The target was a thioesterase domain-containing protein, or possibly one domain of it, with the sequence: MTEPLDIAALSGVEQLRLGLKGGFVAPIARTVGFDLTEVEEGRVVFEAVPTAAVYNPLGSVHGGWIATVLDSACGCVVHSTLRSGQTYTTLELKTVFHKALSAGTPVRAEGRIVQAGRRAAFAEADLKGLDGRLYATATSTCLVMER

The starting binder was a nanobody (VHH) of 126 residues: EVQLVESGGGLVQPGGSLRLSCAASGFKFIAKSMSWVRQAPGKGLEWIGRIGLVGNTDYNPSLKSLVTISRDNSKNTLYLQMNSLRAEDTATYYCARLFSYLDPETLEFSLEFDYWGQGTTVTVSS

Backbone model:
């Protein structure tokens, strides 16, 4: 038996799983070019293949593109830990670039919760190639609020 | 110009199997996750599943045991393998690039087409 879906009553991870059907393409993800592909409480994965359209003037993938993907992985993993009635906002994102990234390289941004407290949530993420090569890392602090 | 051309539909007996293909052109296929959607006669659209850039898949739970999505990036081609077909699987099958979001104000979920093909018809009948 199927009941009408009340999205407001869903947990954060259940809301994100609905989004997997279309890749959970918030406007920025559609614009910048990355897809949510894996979701579980406390862990999410975005995937992308950057093109030359997101290059910096020196001929590698722009750090802002990388930061956008990692910000989304961090925020999304915090979202995955929320209960019904909670929301959040990002207070801090720090990104560290370890290796230059070239267009055409498939990458995965894995977000992981570090600590999901009542008022503050801490997340980390890494951007890796399919061979495990590390391109960048990020940490983020989010404020958790009641709606 | 973006084109998605489905093929492989036809008449199949209950319990049978069928493999659908979708030839893609006009966009960076290897950079996009792709989906299959179907529409039975007189019914709304039903999401079948999606495949990510590296071959990871997610399926409609009601269809998960019947379908397998795969992609061949060297041929810009998306596939849908269907097994143990039943009369209720009679539908037009579309390959598509979809996007979805949750409206933060209304809490409404939307699933929209970015691109889709003309479809290929599968009829499951004795």
């Amino acid at each position: 038996m199927t009941e009408p879906l009340d999205i407001a009553a869903l947990s954060g991870v259940e809301q994100l799983r609905l989004g997997l059907k279309g890749g959970f393409v918030a406007p920025i993800a559609r614009t910048v070019g990355f897809d949510l592909t894996e979701v579980e409480e406390g862990r999410v994965v975005f995937e992308a293949v950057p093109t030359a359209a997101v290059y910096n003037p020196l001929g590698s993938v722009h750090g802002g593109w990388i930061a956008t993907v990692l910000d989304s992985a961090c925020g999304c993993v915090v979202h995955s830990t929320l209960r019904s009635g909670q929301t959040y906002t990002t207070l801090e994102l720090k990104t560290v670039f370890h290796k230059a990234l070239s267009a055409g390289t498939p990458v995965r941004a894995e977000g992981r919760i570090v600590q999901a407290g009542r008022r503050a949530a801490f997340a980390e993420a890494d951007l890796k190639g399919l061979d495990g090569r590390l391109y960048a890392t990020a940490t983020s602090t989010c404020l958790v609020m009641e709606r | 110009e973006v084109q998605l051309v489905e093929s492989g539909g036809g008449l199949v007996q209950p319990g049978g199997s069928l493999r659908l293909s979708c030839a893609a052109s006009g966009f960076k296929f290897i950079a996009k996750s792709m989906s299959w959607v179907r529409q039975a006669p007189g019914k709304g659209l039903e999401w079948i599943g999606r495949i990510g850039l590296v071959g990871n898949t997610d399926y409609n739970p009601s269809l998960k045991s019947l379908v397998t999505i795969s992609r061949d990036n060297s041929k810009n081609t998306l596939y849908l393998q269907m097994n143990s077909l039943r009369a209720e699987d009679t539908a037009t099958y579309y390959c598509a690039r979809l996007f979805s979001y949750l409206d933060p104000e209304t809490l409404e979920f939307s699933l929209e087409f970015d691109y889709w093909g003309q479809g290929t018809t599968v009829t499951v009948s004795s």

The site combined helical target residues, including Ile7, Leu18 to Gly22 and Arg30, with strand residues such as Asp35, Thr37 and Glu47, and several loops. The nanobody met it mainly through its complementarity-determining regions (CDRs). Residues were numbered sequentially along each chain rather than by an antibody convention. All structures and binding effects were computed, and experiments might show something different.

The first candidate combined Ile30Val with Arg97Asn and was a much poorer predicted binder than the starting design. Binder Ile30, in CDR1, had only grazed target Val49, whereas Arg97, in CDR3, had formed a salt bridge with target Asp35. The candidate could not be placed confidently on the target. Loss of the charge pair seemed the likelier cause, although the edits were not separated here.

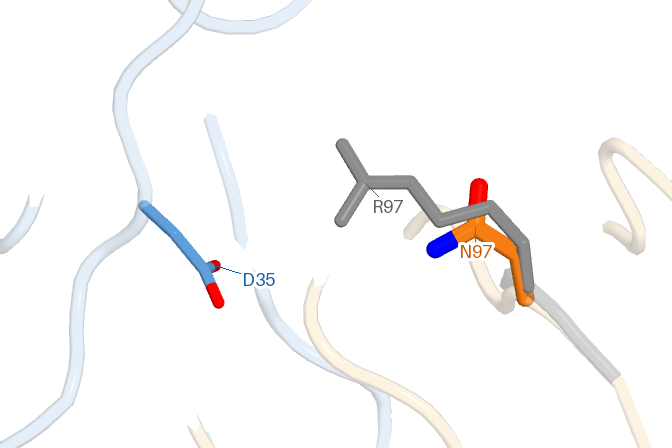
Arg97Asn beside target Asp35, with the old side chain in gray, the new one in orange and the target in blue. Only one of the repeated predictions is pictured each time, with dashes for its possible hydrogen bonds; the discussion ignores those that don't recur across predictions.

Phe99Thr was predicted to be very damaging. This CDR3 phenylalanine had rested against target Val25 and Arg30, and no reliable pose emerged without it. An aromatic ring offers a broad face to both a valine and an arginine, which the short, polar threonine probably could not replace.

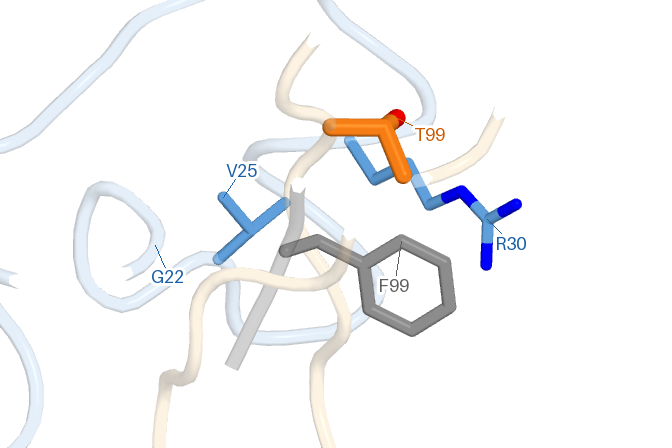
Phe99Thr, superimposed on the earlier design's pose, with target Gly22, Val25 and Arg30.

At the neighbouring position, Ser100Leu gave a far poorer predicted binder. The serine had lain against target Gly22 and hydrogen-bonded to the backbone of Gly19 and Gly22. The candidate's binding mode was uncertain, but a position so close to the target's main chain plausibly had no room for leucine.

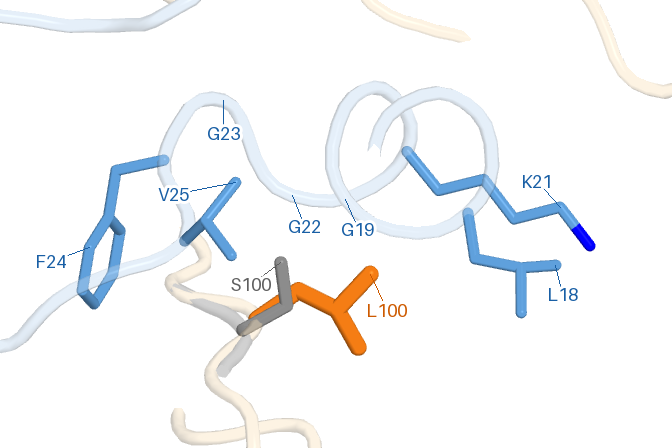
Ser100Leu with target Leu18, Gly19 and the stretch from Lys21 to Val25.

Editing both positions, as Phe99Asp and Ser100Ile, was predicted to be severely harmful. The pair removed the ring that had covered target Val25 and Arg30, and put a branched side chain where serine had approached Gly19 and Gly22. No convincing complex resulted, so any attraction between the new aspartate and target Arg30 apparently failed to compensate.

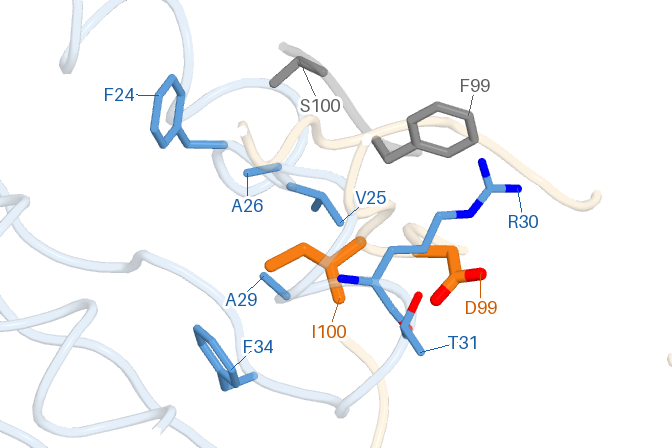
Phe99Asp and Ser100Ile, overlaid on the earlier design's pose, with target residues including Phe24, Val25 and Arg30.

Further along CDR3, Phe109Thr made the nanobody a much poorer predicted binder. Phe109 had covered target Ile7 and Leu18, a hydrophobic patch on the helical part of the site. Threonine presumably buried too little of that patch, although the modelled pose was too doubtful to show its contacts.

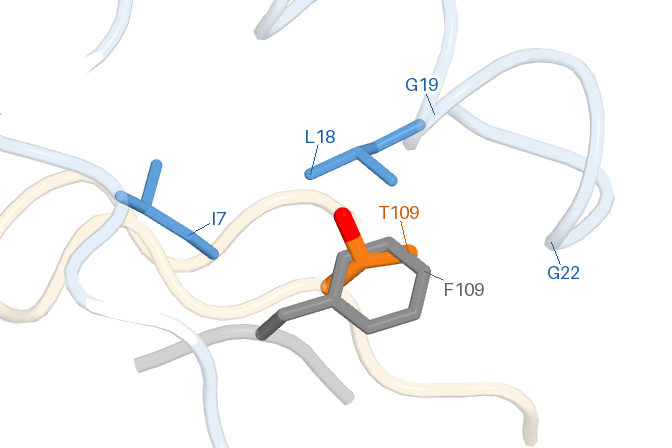
Phe109Thr with target Ile7, Leu18, Gly19 and Gly22.

The CDR2 edits Arg50Leu and Val54Leu were together predicted to be highly damaging. Arg50 had donated a hydrogen bond to the backbone of target Leu20, and Val54 had touched target Leu130. A leucine side chain cannot donate such a bond, which offered one explanation, but with paired edits and no dependable pose the cause remained open.

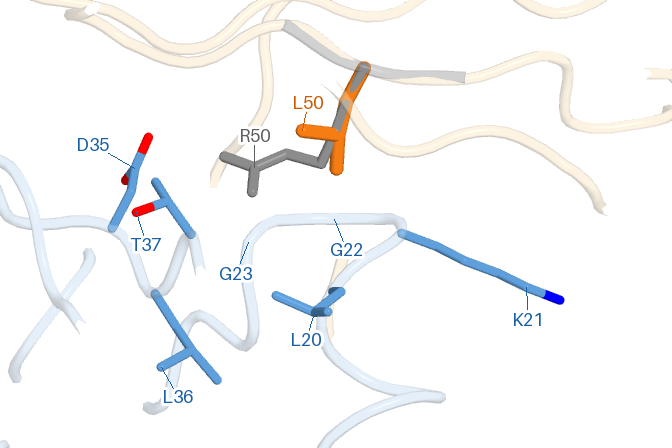
Arg50Leu, placed on the earlier design's pose, with target Leu20 to Gly23 and Asp35 to Thr37.

The candidate carrying Val54Phe and Phe99Trp was a better predicted binder and replaced the starting sequence as the working design. Where valine had reached only target Leu130, Phe54 also lay against Glu47, Pro106, Val107 and Arg108. Trp99 retained the contacts with target Val25 and Arg30. Nearby, binder Arg50 gained packing against target Thr37, binder Asn56 hydrogen-bonded to that residue's backbone, and binder Leu53 exchanged target Val49 for Asp35. The wider footprint suggested that Phe54 covered previously unused surface, but neither edit was tested alone.

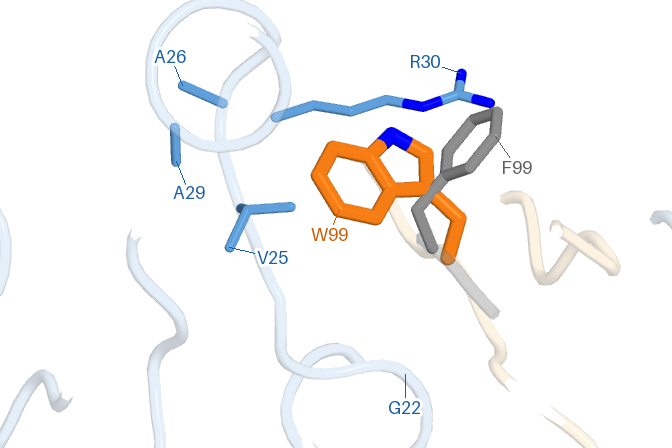
Phe99Trp with target Gly22, Val25, Ala26, Ala29 and Arg30.

Against this working design, Phe54Leu with Ser110Asp was predicted to be very harmful. The first edit removed the ring spanning target Glu47, Pro106 to Arg108 and Leu130, while the second added a charge at a CDR3 position that had made no lasting contact. The complex could no longer be modelled with confidence. Lost aromatic packing was a reasonable explanation, though an effect of the aspartate on the loop could not be excluded.

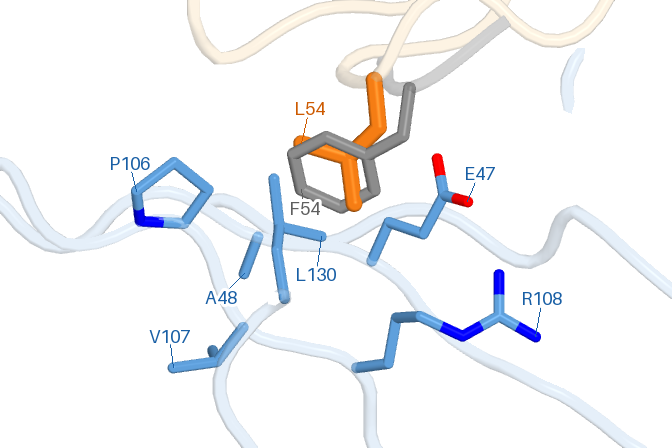
Phe54Leu with target Glu47, Ala48, Pro106, Val107, Arg108 and Leu130.

Ser100Asp produced a far poorer predicted binder. In the working design, the serine sat against target Gly19 and hydrogen-bonded to the backbone of Gly19 and Phe24. Aspartate yielded no trustworthy pose, perhaps because it was larger and brought a negative charge close to backbone carbonyls.

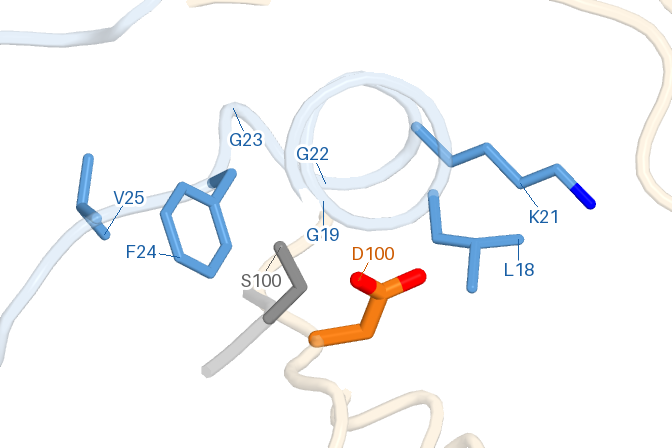
Ser100Asp, superimposed on the earlier design's pose, with target residues including Gly19, Gly22 and Phe24.

Trp99Ser was predicted to be severely damaging. It removed the indole that had lain against target Val25 and Arg30, and left the nanobody's placement unresolved. Together with the earlier threonine and aspartate candidates, this suggested that binder position 99 needed a large ring.

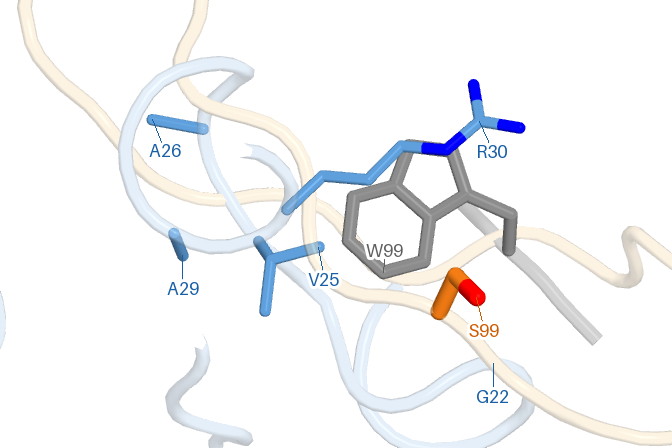
Trp99Ser, overlaid on the earlier design's pose, with target Gly22, Val25, Ala26, Ala29 and Arg30.

Ser100Ala and Asp114Glu were jointly predicted to be advantageous, and both entered the working design. Alanine gave up the serine hydroxyl but nestled against target Gly19, Gly22 and Phe24, and its main chain hydrogen-bonded to those of Gly22 and Val25. Binder Asp114 had formed a salt bridge with target Arg30; Glu114 only brushed that arginine, and binder Glu112 took over the bridge. The benefit could not be assigned to either edit, but the series at position 100 implied that small size mattered more than a hydroxyl.

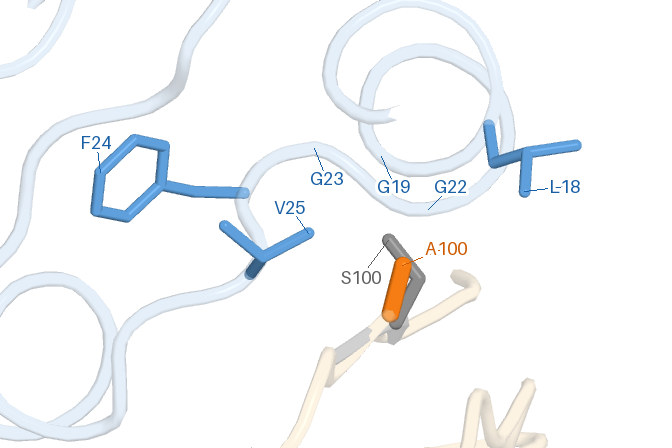
Ser100Ala with target Leu18, Gly19 and Gly22 to Val25.

The next candidate, Arg50Met with Gly52Arg, was a much poorer predicted binder. Arg50 had packed against target Leu20 and Thr37 and hydrogen-bonded to their backbones, whereas methionine lay against Lys21. Arg52, replacing a glycine that had scarcely met the target, took up hydrogen bonds to the same backbones. However, the bonds from binder Ser35, Leu53 and Asn56 to target Lys21, Glu47 and Thr37, respectively, disappeared. Relocating the arginine may have disturbed this network by more than new contacts, including a salt bridge from binder Glu114 to target Arg30, could offset.

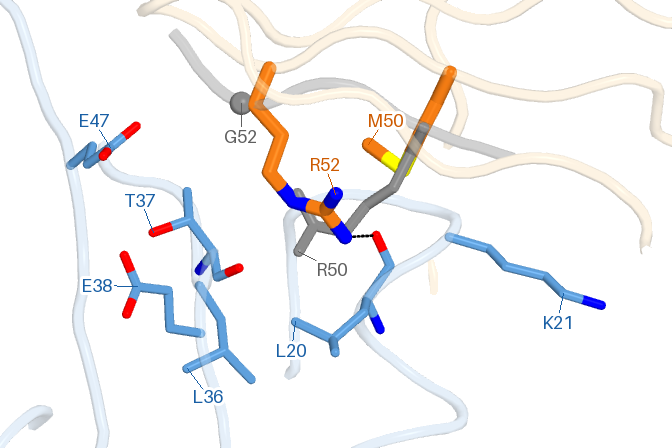
Arg50Met and Gly52Arg with target Leu20, Lys21, Leu36 to Glu38 and Glu47.

Leu102Tyr was predicted to be harmful, though less so than the other rejected edits. The CDR3 leucine had rested on target Gln15, while tyrosine met Ile7 instead. Binder Phe109 gained contact with target Gly19, but binder Leu107 left target Ala8, and Ala100 lost its main-chain bond to target Gly22. The larger ring thus seemed to alter how the rest of the loop sat.

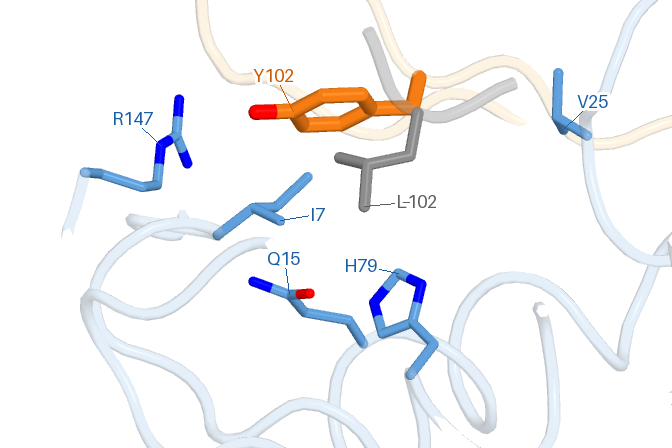
Leu102Tyr with target Ile7, Gln15, Val25, His79 and Arg147.

Arg97Asn, now made alone, gave a far poorer predicted binder. The salt bridge to target Asp35 vanished, and the shorter, neutral asparagine found no stable partner. Hydrogen bonds from binder Ser35 and Arg50 to the backbone of target Lys21 and Thr37, respectively, were also lost. This isolated an edit from the first candidate and suggested that the charge pair helped to hold neighbouring contacts in place.

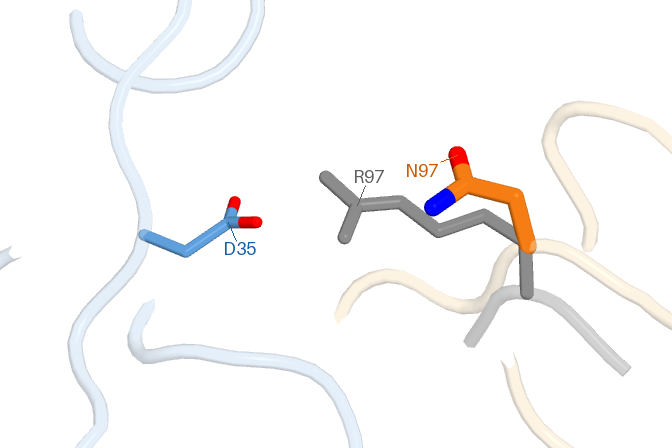
Arg97Asn beside target Asp35.

Pairing Leu98Tyr with Leu111Arg was predicted to be very damaging. Binder position 98 made only glancing contact around target Lys21 and Gly22 with either side chain. Leu111, however, had packed against that lysine, and arginine made no persistent contact. Binder Asn56 also lost its bond to target Thr37, and Ala100 its packing against target Gly19. Putting a positive charge in place of a hydrophobic group beside a lysine was a plausible cause, though the tyrosine may have contributed.

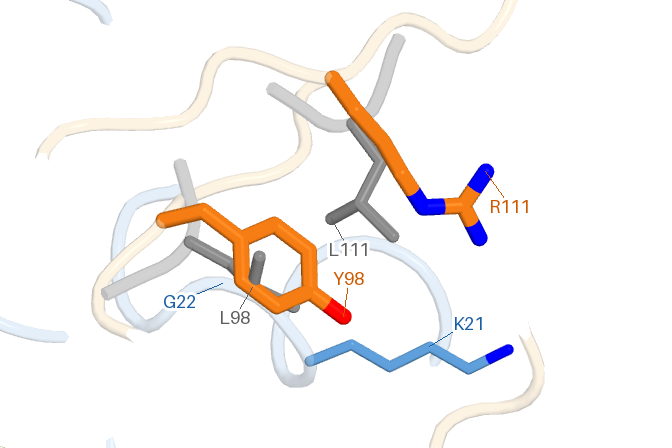
Leu98Tyr and Leu111Arg with target Lys21 and Gly22.

With Arg50Leu and Glu114Arg, the nanobody was a much poorer predicted binder. Leu50 still touched target Leu20 but lacked the arginine's hydrogen bonds to the backbone of Leu20 and Thr37. Arg114 lost the glutamate's marginal contact with target Arg30, as might be expected of like charges. Despite some new packing elsewhere, binder Asn56 and Ala100 lost their bonds to target Thr37 and Gly22. The result again pointed to Arg50, without separating its role from the charge reversal.

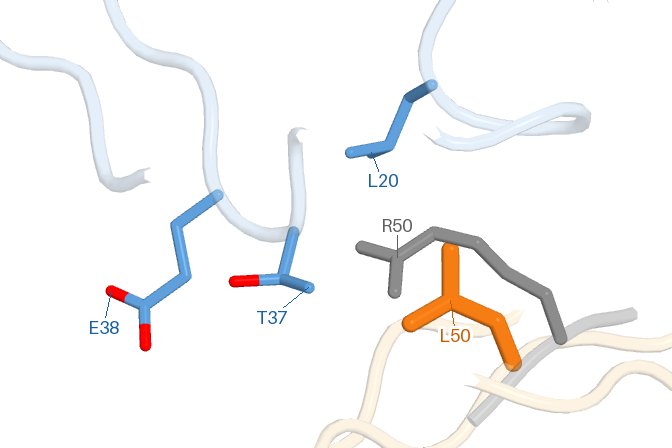
Arg50Leu with target Leu20, Thr37 and Glu38.

In CDR1, Ala31Glu was predicted to be highly harmful. Alanine had fitted against target Val49, whereas glutamate merely skimmed Asp35, Val49 and Thr51. Several CDR3 contacts were also lost, including the salt bridge between binder Glu112 and target Arg30. A long, acidic side chain was probably ill suited to a small hydrophobic contact near the target's own aspartate.

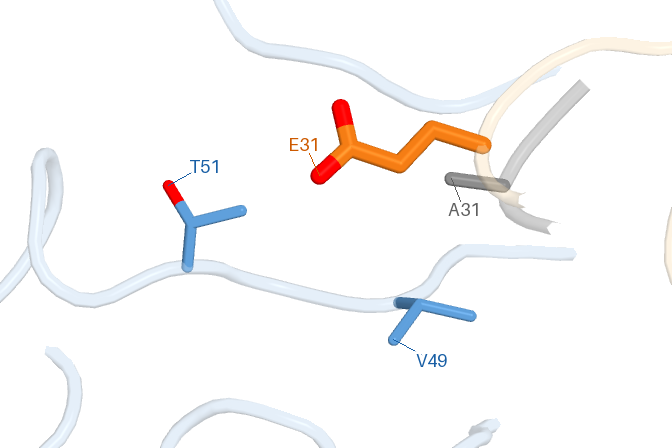
Ala31Glu with target Val49 and Thr51.

Pro104Leu was predicted to be helpful and was carried into the working design. This CDR3 position kept its backbone hydrogen bond to target Arg147, and the leucine added packing against target His79 and Tyr88. Binder Tyr101 also gained a hydrogen bond to target Arg30. Leucine apparently reached aromatic surface that proline had left uncovered, and removing proline's backbone constraint may have helped the loop to settle.

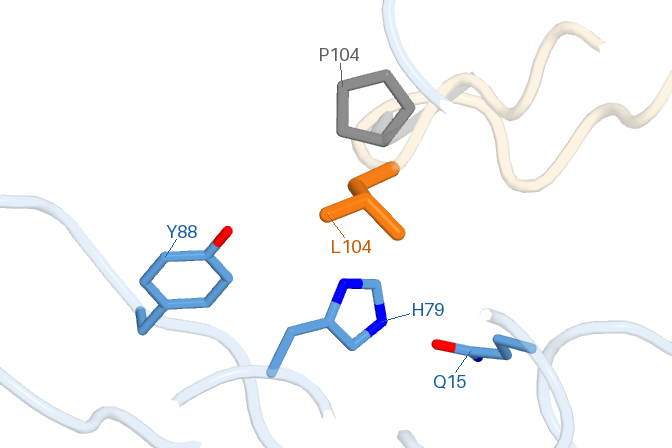
Pro104Leu with target Gln15, His79 and Tyr88.

The best design overall therefore carried Val54Phe, Phe99Trp, Ser100Ala, Pro104Leu and Asp114Glu, and was a far better predicted binder than the starting nanobody. Its sequence was: EVQLVESGGGLVQPGGSLRLSCAASGFKFIAKSMSWVRQAPGKGLEWIGRIGLFGNTDYNPSLKSLVTISRDNSKNTLYLQMNSLRAEDTATYYCARLWAYLDLETLEFSLEFEYWGQGTTVTVSS

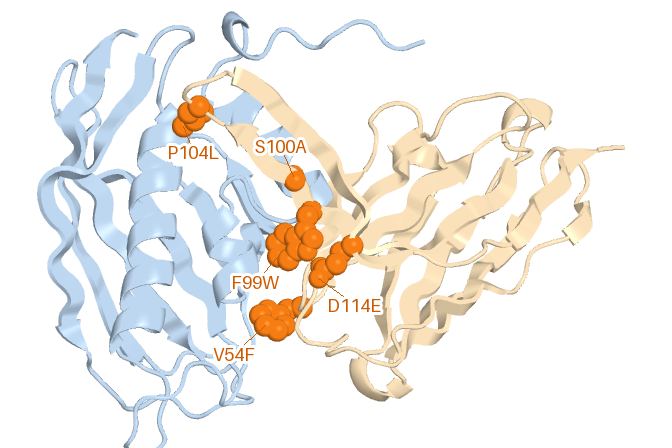
The whole final complex, with the target in pale blue, the binder in pale orange and the side chains that differ from the start as orange spheres.

Taken together, the predictions favored a binder that kept its polar anchors and extended its hydrophobic packing. The clearest anchor was Arg97, paired with target Asp35. Arg50, reaching the backbone of target Leu20 and Thr37, appeared to be another, although it was only edited in combination. The preferred packing residues were a large aromatic at binder position 99 against target Arg30, phenylalanine at 109 over target Ile7 and Leu18, leucine at 102 on target Gln15, and leucine at 104 against target His79 and Tyr88. Paired edits also supported phenylalanine at 54 near target Pro106 and Leu130, and leucine at 111 beside target Lys21. Every working design offered target Arg30 an acidic partner, from position 114 or 112.

Where the binder approached most closely, the predictions favored small side chains, with alanine at 100 against the target's glycines and at 31 against target Val49. They argued against bulk or negative charge at those positions, small polar replacements for the aromatics at 99 and 109, and loss of Arg97. Less certainly, they also disfavored removing Arg50 or placing new positive charge beside target Lys21 or Arg30.